# Designing a minibinder for a DUF302 domain-containing protein

The target is a DUF302 domain-containing protein from Pseudomonadota.

Target sequence: MLETTTRLDPETAVERLKQAIEAQGLKLVSHINGQANAAKIGVEVPTDQILEVFHPSYAVRVWQACKHAGIDIPLRIHVSGEGGVLCIRTRSAREVFKPWASPELDAIGAELDPKLQAILDTLEAA

Starting binder sequence: MSRRQFSEEEWREFKRAYREFKQALDNGTLTDEEFYRMMQLLEEYRAAGKISEELIQALRREYEEQKAQ

Co-folded model of the target and the binder:
């Protein structure tokens, strides 16, 4: 598990993460705002957001190595918070790909993990 | 630059050996001799462009951390 904390507000933290994703040469595949979704059914919750991150060049390599491992992509960065502190968490790509016991997938994970760490490092630890 | 080519059979056998290596690493039963033997094999595949240097470095770090406790 890669993780960090920040005292940034959720909007600022998410914008920095989006910029960092792009700076690492990755793509934001989707963005899910759980707090906004809960509000649609009348429920108030703390911030909870998912940024889904990958890149087509990595995806092709994953499928070529093991088509069934496609279930484990894209990767997810979780933003959650309570009491003025955000927790930013992501399973490392090596952790995500470990069950496949594939040298190709493990190599992809080893390439991606420094990028995921660099993305999280753009946020200030609280 | 010329790279050694591996047959599909050689690649299949390597992947089988890699699975066994990963199981032993995960179970904490991997010996130093087994680890260094796999590192030599991984280097051959790295030189052939089949795997990355990053994987080799990550596996060395994981093994060192496991041994250090």
């Amino acid at each position: 598990m890669l993780e960090t904390t920040t005292r940034l507000d959720p909007e600022t933290a998410v914008e920095r993460l989006k910029q960092a994703i792009e700076a690492q040469g990755l793509k934001l595949v989707s963005h899910i705002n759980g707090q906004a979704n809960a509000a649609k059914i009348g429920v108030e919750v703390p911030t909870d957001q998912i940024l889904e991150v990958f890149h087509p060049s990595y995806a092709v390599r994953v499928w070529q190595a093991c088509k069934h491992a496609g279930i484990d992509i894209p990767l997810r960065i979780h933003v959650s918070g309570e009491g003025g502190v955000l927790c930013i968490r992501t399973r490392s790509a090596r952790e995500v790909f470990k069950p496949w016991a594939s040298p190709e997938l493990d190599a992809i994970g080893a390439e991606l993990d420094p990028k995921l760490q660099a993305i999280l490092d753009t946020l200030e630890a609280a | 630059m010329s790279r050694r080519q591996f047959s599909e059979e050689e690649w299949r056998e390597f992947k089988r050996a890699y699975r066994e290596f990963k199981q032993a690493l995960d179970n904490g039963t991997l010996t130093d001799e087994e680890f260094y033997r796999m590192m030599q094999l991984l280097e051959e595949y790295r030189a052939a462009g089949k795997i990355s240097e990053e994987l080799i470095q990550a596996l060395r770090r994981e093994y060192e951390e496991q041994k250090a406790q």

All structures and outcomes here are computed predictions, and none has been confirmed by experiment.

## Helix 3 and the loop before it

Round 1: what does S52Y do in the binder loop leading into helix 3?

Result: A large predicted loss. Ser52 only grazes the target's Ala107 and Glu111, and with tyrosine there the binder has no reliable placement. The ring may be too bulky for this spot.

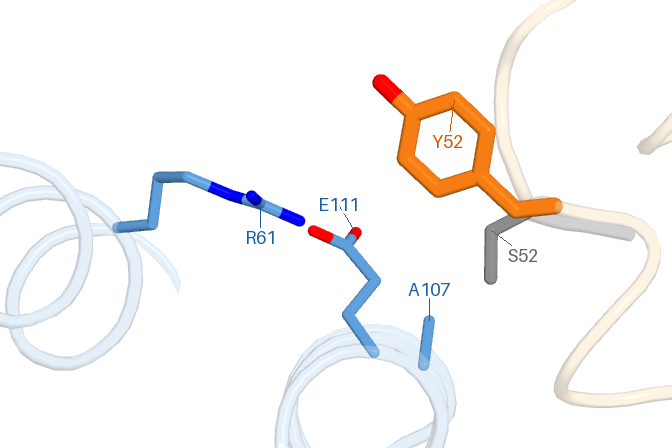
S52Y near target Arg61, Ala107 and Glu111, with the old side chain in gray, the new one in orange and target residues in blue. Each close-up shows one of several predicted models, with close polar atoms joined by dashes; only those that persist from model to model count as bonds in the text.

Round 2: what if E62D shortens an acidic side chain on helix 3?

Result: A predicted gain, making this the parent sequence, on which later edits build. Both acids form a salt bridge with target Arg94, and binder Ser52 now hydrogen-bonds to target Glu111. The shorter side chain may let the helix sit more favorably.

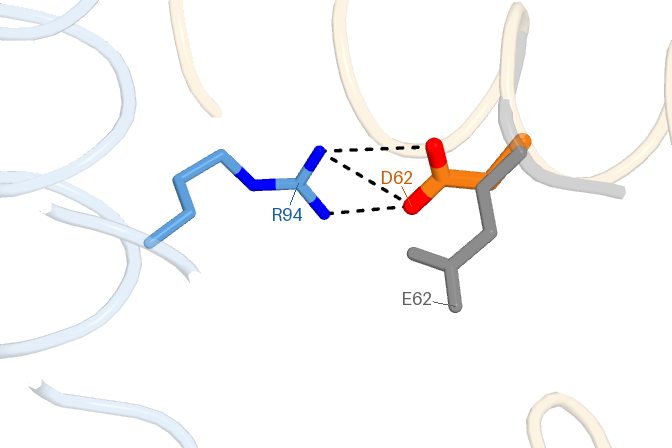
E62D beside target Arg94.

## Helices 1 and 2

Round 3: how does K15P affect helix 1?

Result: The edit is predicted to be harmful. Lys15 rests against target Pro103, whereas proline makes no lasting contact, and binder Tyr45 picks up contacts with target Pro103 and Glu104. Proline lacks a backbone NH and may distort the helix.

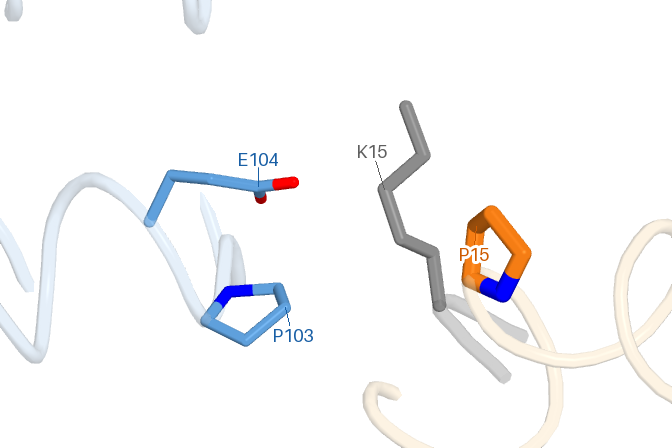
K15P with target Pro103 and Glu104.

Round 4: what happens when Y45A removes a ring from helix 2?

Result: This is predicted to be helpful and joins the parent sequence. Neither side chain consistently touches the target, but binder Trp11 now reaches target Pro103, and binder Ile51 meets target Ala107. Removing bulk may let these neighbors settle closer.

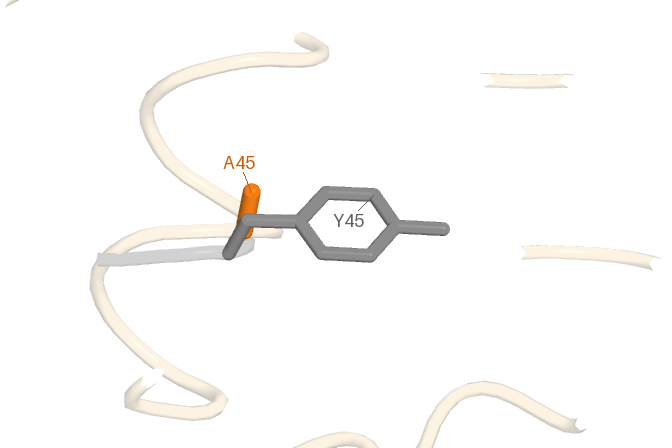
Y45A, with no target residue near enough to draw.

## Opposite the target's Arg94 to Ala107 stretch

Round 5: what does L55W bring to helix 3?

Result: The predicted loss is large. Leu55 nestles against the target's Pro103, Asp106 and Ala107, while the tryptophan variant cannot be placed with confidence. The space probably does not accommodate an indole.

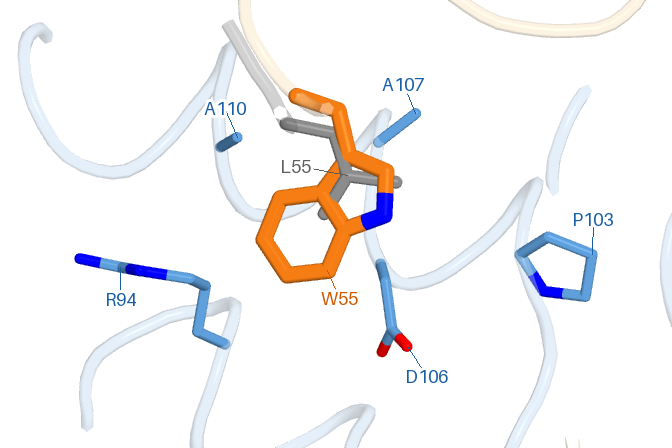
L55W among target Arg94, Pro103, Asp106, Ala107 and Ala110.

Round 6: how does the binder respond to K22Y on helix 1?

Result: It is predicted to be harmful. Lys22 forms a salt bridge with target Asp106, despite lying near the similarly charged target Arg94. Tyrosine instead hydrogen-bonds to Arg94 and leans on target Lys98, while binder Ser52 loses hold of target Glu111. The new contacts apparently do not repay those losses.

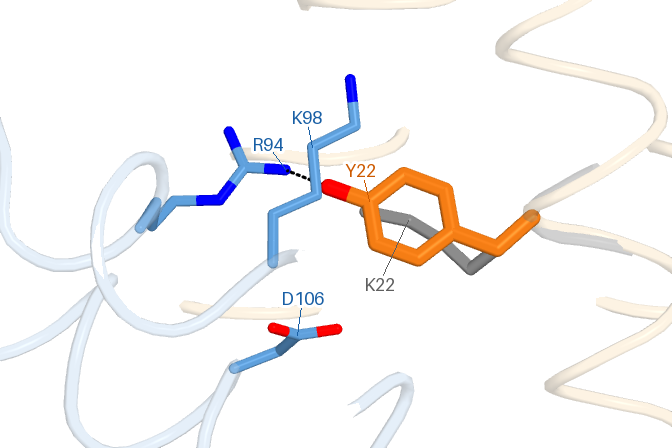
K22Y with target Arg94, Lys98 and Asp106.

Round 7: what follows from Y18I, one helical turn earlier?

Result: A large predicted loss. Tyr18 lies across the target's Ser102, Pro103 and Asp106 and hydrogen-bonds to Asp106. Isoleucine has neither the flat ring nor the hydroxyl, which may be why no dependable binding arrangement emerges.

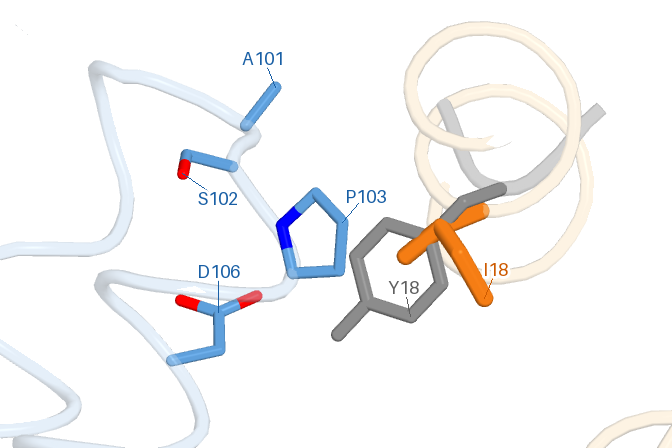
Y18I, overlaid on the earlier design's pose, with target Ala101, Ser102, Pro103 and Asp106.

Round 8: what if L55K puts a charge on helix 3?

Result: This is predicted to be very harmful. Leucine's fit against target Pro103, Asp106 and Ala107 gives way to an uncertain placement of the whole binder. Although Asp106 offers an opposite charge, burying a lysine here is probably costly.

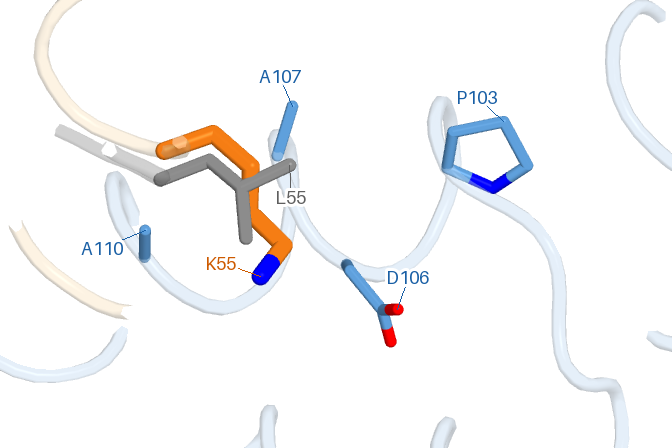
L55K near target Pro103, Asp106, Ala107 and Ala110.

Round 9: and L55V, a smaller hydrophobic residue at the same position?

Result: A predicted loss, though a milder one. Valine keeps target Asp106 and Ala107 but no longer reaches Pro103, while binder Tyr18 adds a contact with target Ala101. Together, the variants suggest that this site needs leucine's size as well as its nonpolar character.

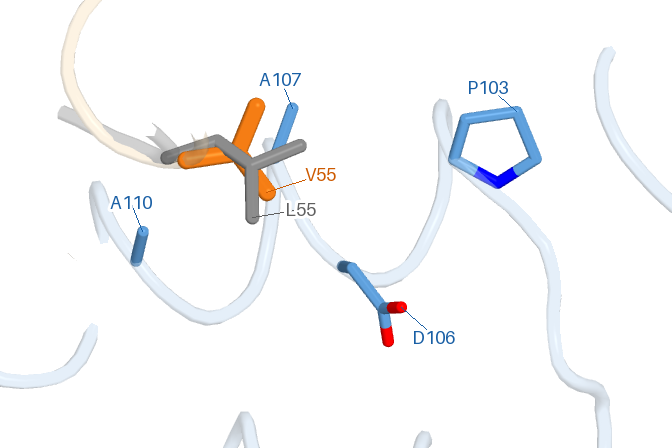
L55V near target Pro103, Asp106, Ala107 and Ala110.

## The start of helix 3 and the N-terminus

Round 10: what does reversing a charge with E53K do at the start of helix 3?

Result: It brings a predicted gain and is carried into the parent sequence. Neither residue holds a contact with the target, so contacts do not explain this. One possibility is weaker long-range repulsion from target acids such as Glu111.

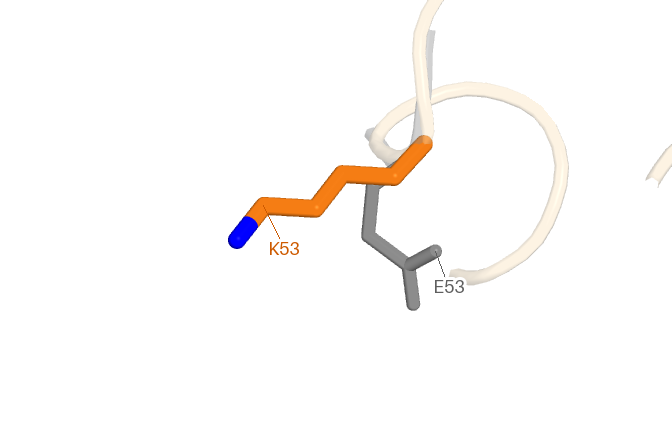
E53K, with no target residue within drawing range.

Round 11: how about R3K in the binder's N-terminal loop?

Result: The edit is predicted to be neutral and is not kept. Both residues are positive and neither engages the target, consistent with the lack of change.

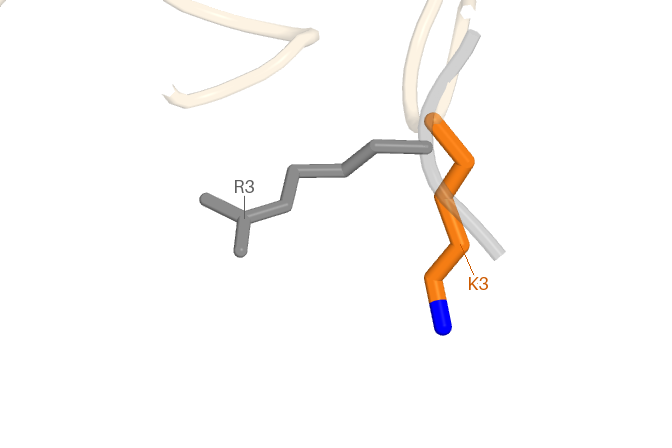
R3K, with no target residue close enough to show.

## Helix 3 opposite target Arg94

Round 12: what comes of A58Y, partway along helix 3?

Result: A large predicted loss. Alanine and tyrosine both touch target Arg94, but with the ring present, binder Lys22 is no longer near Arg94 and binder Ser52 stops resting on target Glu111. The added bulk may push the binder out of position.

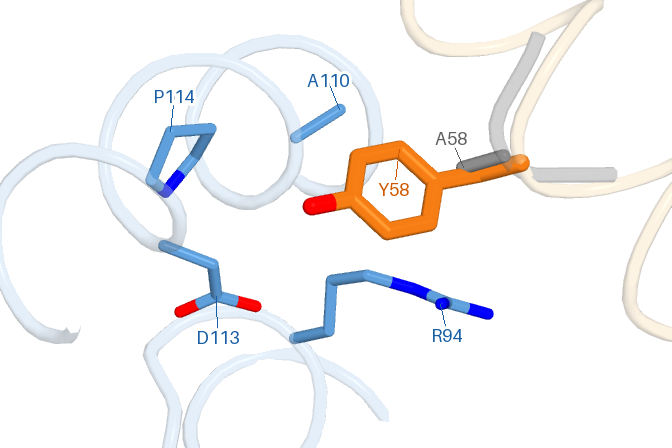
A58Y with target Arg94, Ala110, Asp113 and Pro114.

Round 13: what if D62E restores the original glutamate?

Result: The reversal is predicted to be harmful. The salt bridge with target Arg94 persists, so its presence alone cannot explain the difference. As in round 2, aspartate is favored, perhaps because its length suits the gap.

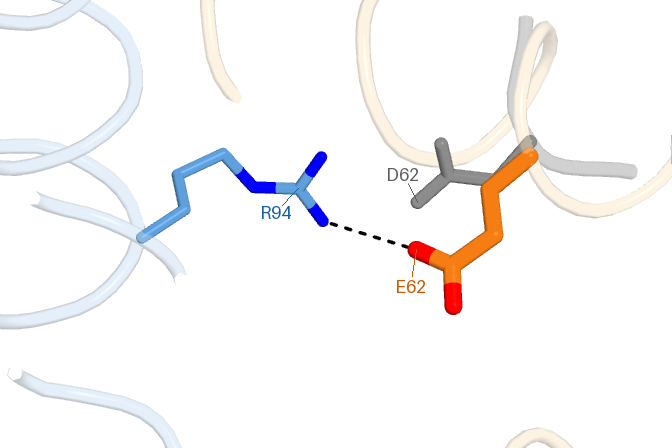
D62E beside target Arg94.

## Along helix 1

Round 14: how does K15L fare on this helix?

Result: A predicted loss. Leucine touches target Pro103 just as lysine does, leaving the contacts without an explanation. Both leucine and proline remove a positive charge, so attraction to the nearby target Glu104 may matter.

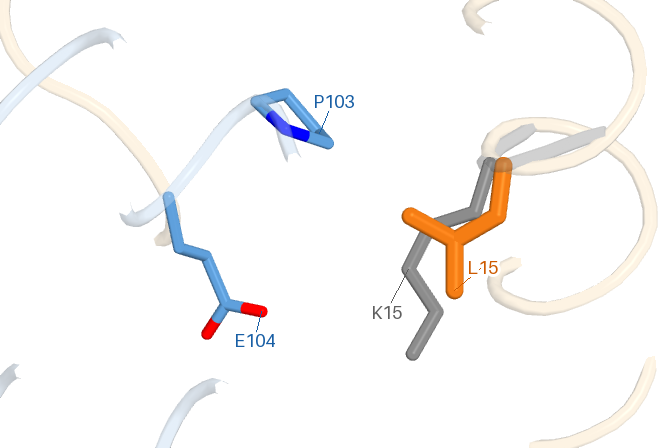
K15L with target Pro103 and Glu104.

Round 15: what does a larger ring do in Y18W?

Result: It is predicted to be very harmful. Tryptophan keeps target Pro103 and Asp106, including the hydrogen bond, but gives up Ala101 and Ser102. Binder Lys22 also loses its salt bridge to Asp106, and binder Leu55 loses Pro103. With isoleucine also disfavored, tyrosine's particular shape seems to matter.

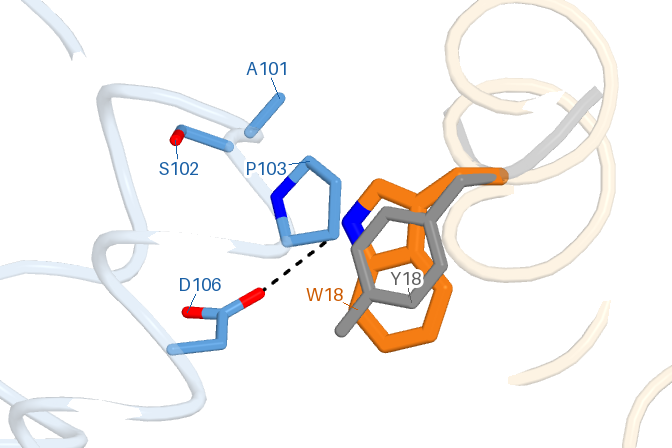
Y18W with target Ala101, Ser102, Pro103 and Asp106.

Round 16: what happens when W11R exchanges a ring for a charge?

Result: The predicted loss is large. Trp11 covers target Pro103 and Glu104, while arginine holds neither, despite Glu104's opposite charge. Binder Lys15 also slips off Pro103. A broad ring seems to serve this surface better than a flexible cation.

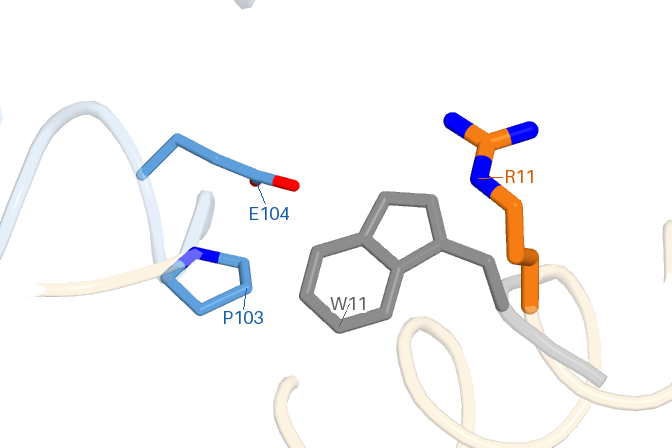
W11R near target Pro103 and Glu104.

Round 17: and W11Y, a different ring at that position?

Result: This is predicted to be harmless but no gain, so the parent sequence keeps tryptophan. Tyrosine gives up target Pro103, stays against Glu104 and adds a hydrogen bond to it. That bond may offset the smaller ring.

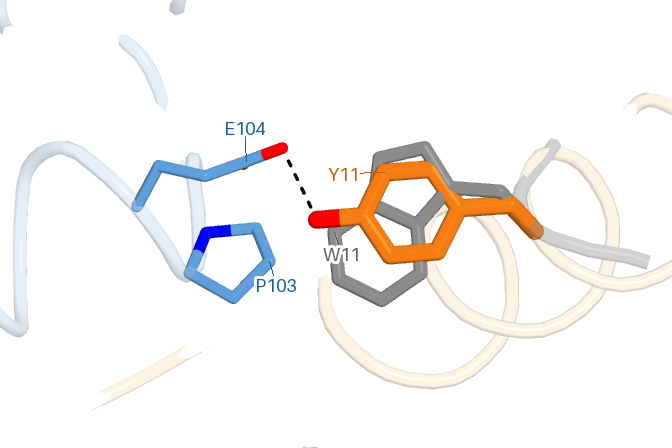
W11Y near target Pro103 and Glu104.

## The first turn of helix 3

Round 18: what is the effect of E54Y here?

Result: A large predicted loss. Glu54 lies against target Ala110 and Glu111, despite sharing the latter's charge. Tyrosine keeps both contacts and removes that repulsion, but binder Ser52 loses its hydrogen bond and packing with Glu111. The ring may crowd this end of the helix.

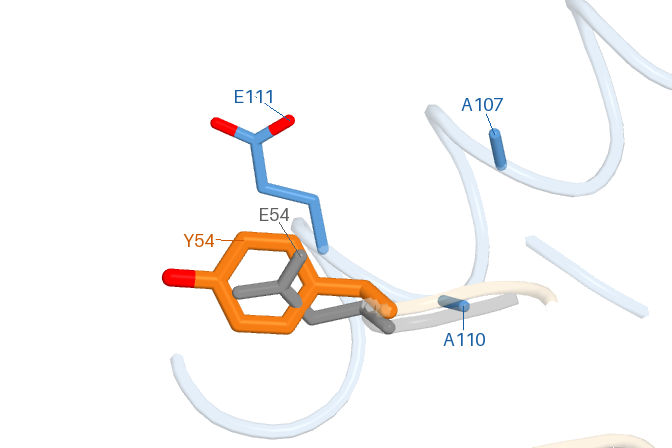
E54Y with target Ala107, Ala110 and Glu111.

## The whole interface

The best design carries Y45A/E53K/E62D. It shows a large predicted gain over the start, and its interface is modelled with confidence.

Final binder sequence: MSRRQFSEEEWREFKRAYREFKQALDNGTLTDEEFYRMMQLLEEARAAGKISKELIQALRRDYEEQKAQ

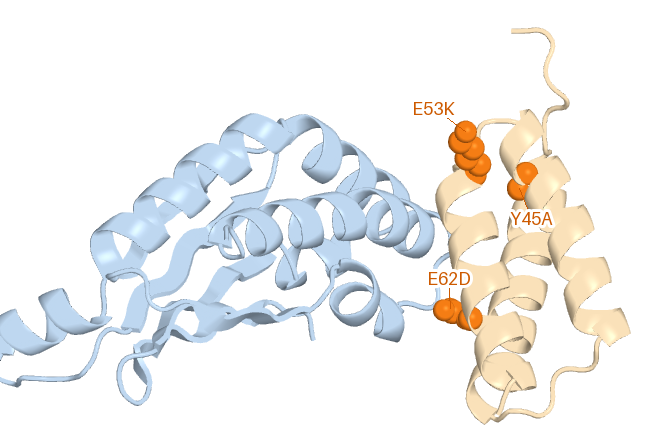
The final complex, with the target in pale blue, the binder in pale orange and the side chains changed from the start as orange spheres.

The predictions favor a binder that closely surrounds the target's Pro103 and Asp106. That calls for tyrosine at binder position 18, the medium-sized hydrophobic leucine at 55, and an aromatic ring at 11, either tryptophan or tyrosine. Lysine is preferred at 15, against Pro103, and at 22, paired with Asp106.

At the edges, the predictions favor aspartate at 62 for target Arg94, small residues at 52 and 58, and glutamate over tyrosine at 54. Away from direct contact, they prefer alanine at 45 and lysine at 53. Binder Phe14, Arg19 and Ile51 also touch the target, and binder Asp26 pairs with target Lys98, but these positions are untested.

The changes predicted to be most harmful, and so the ones to avoid, are bulky rings at 52, 54, 55 and 58, a positive charge at 11 or 55, and isoleucine or tryptophan in place of Tyr18.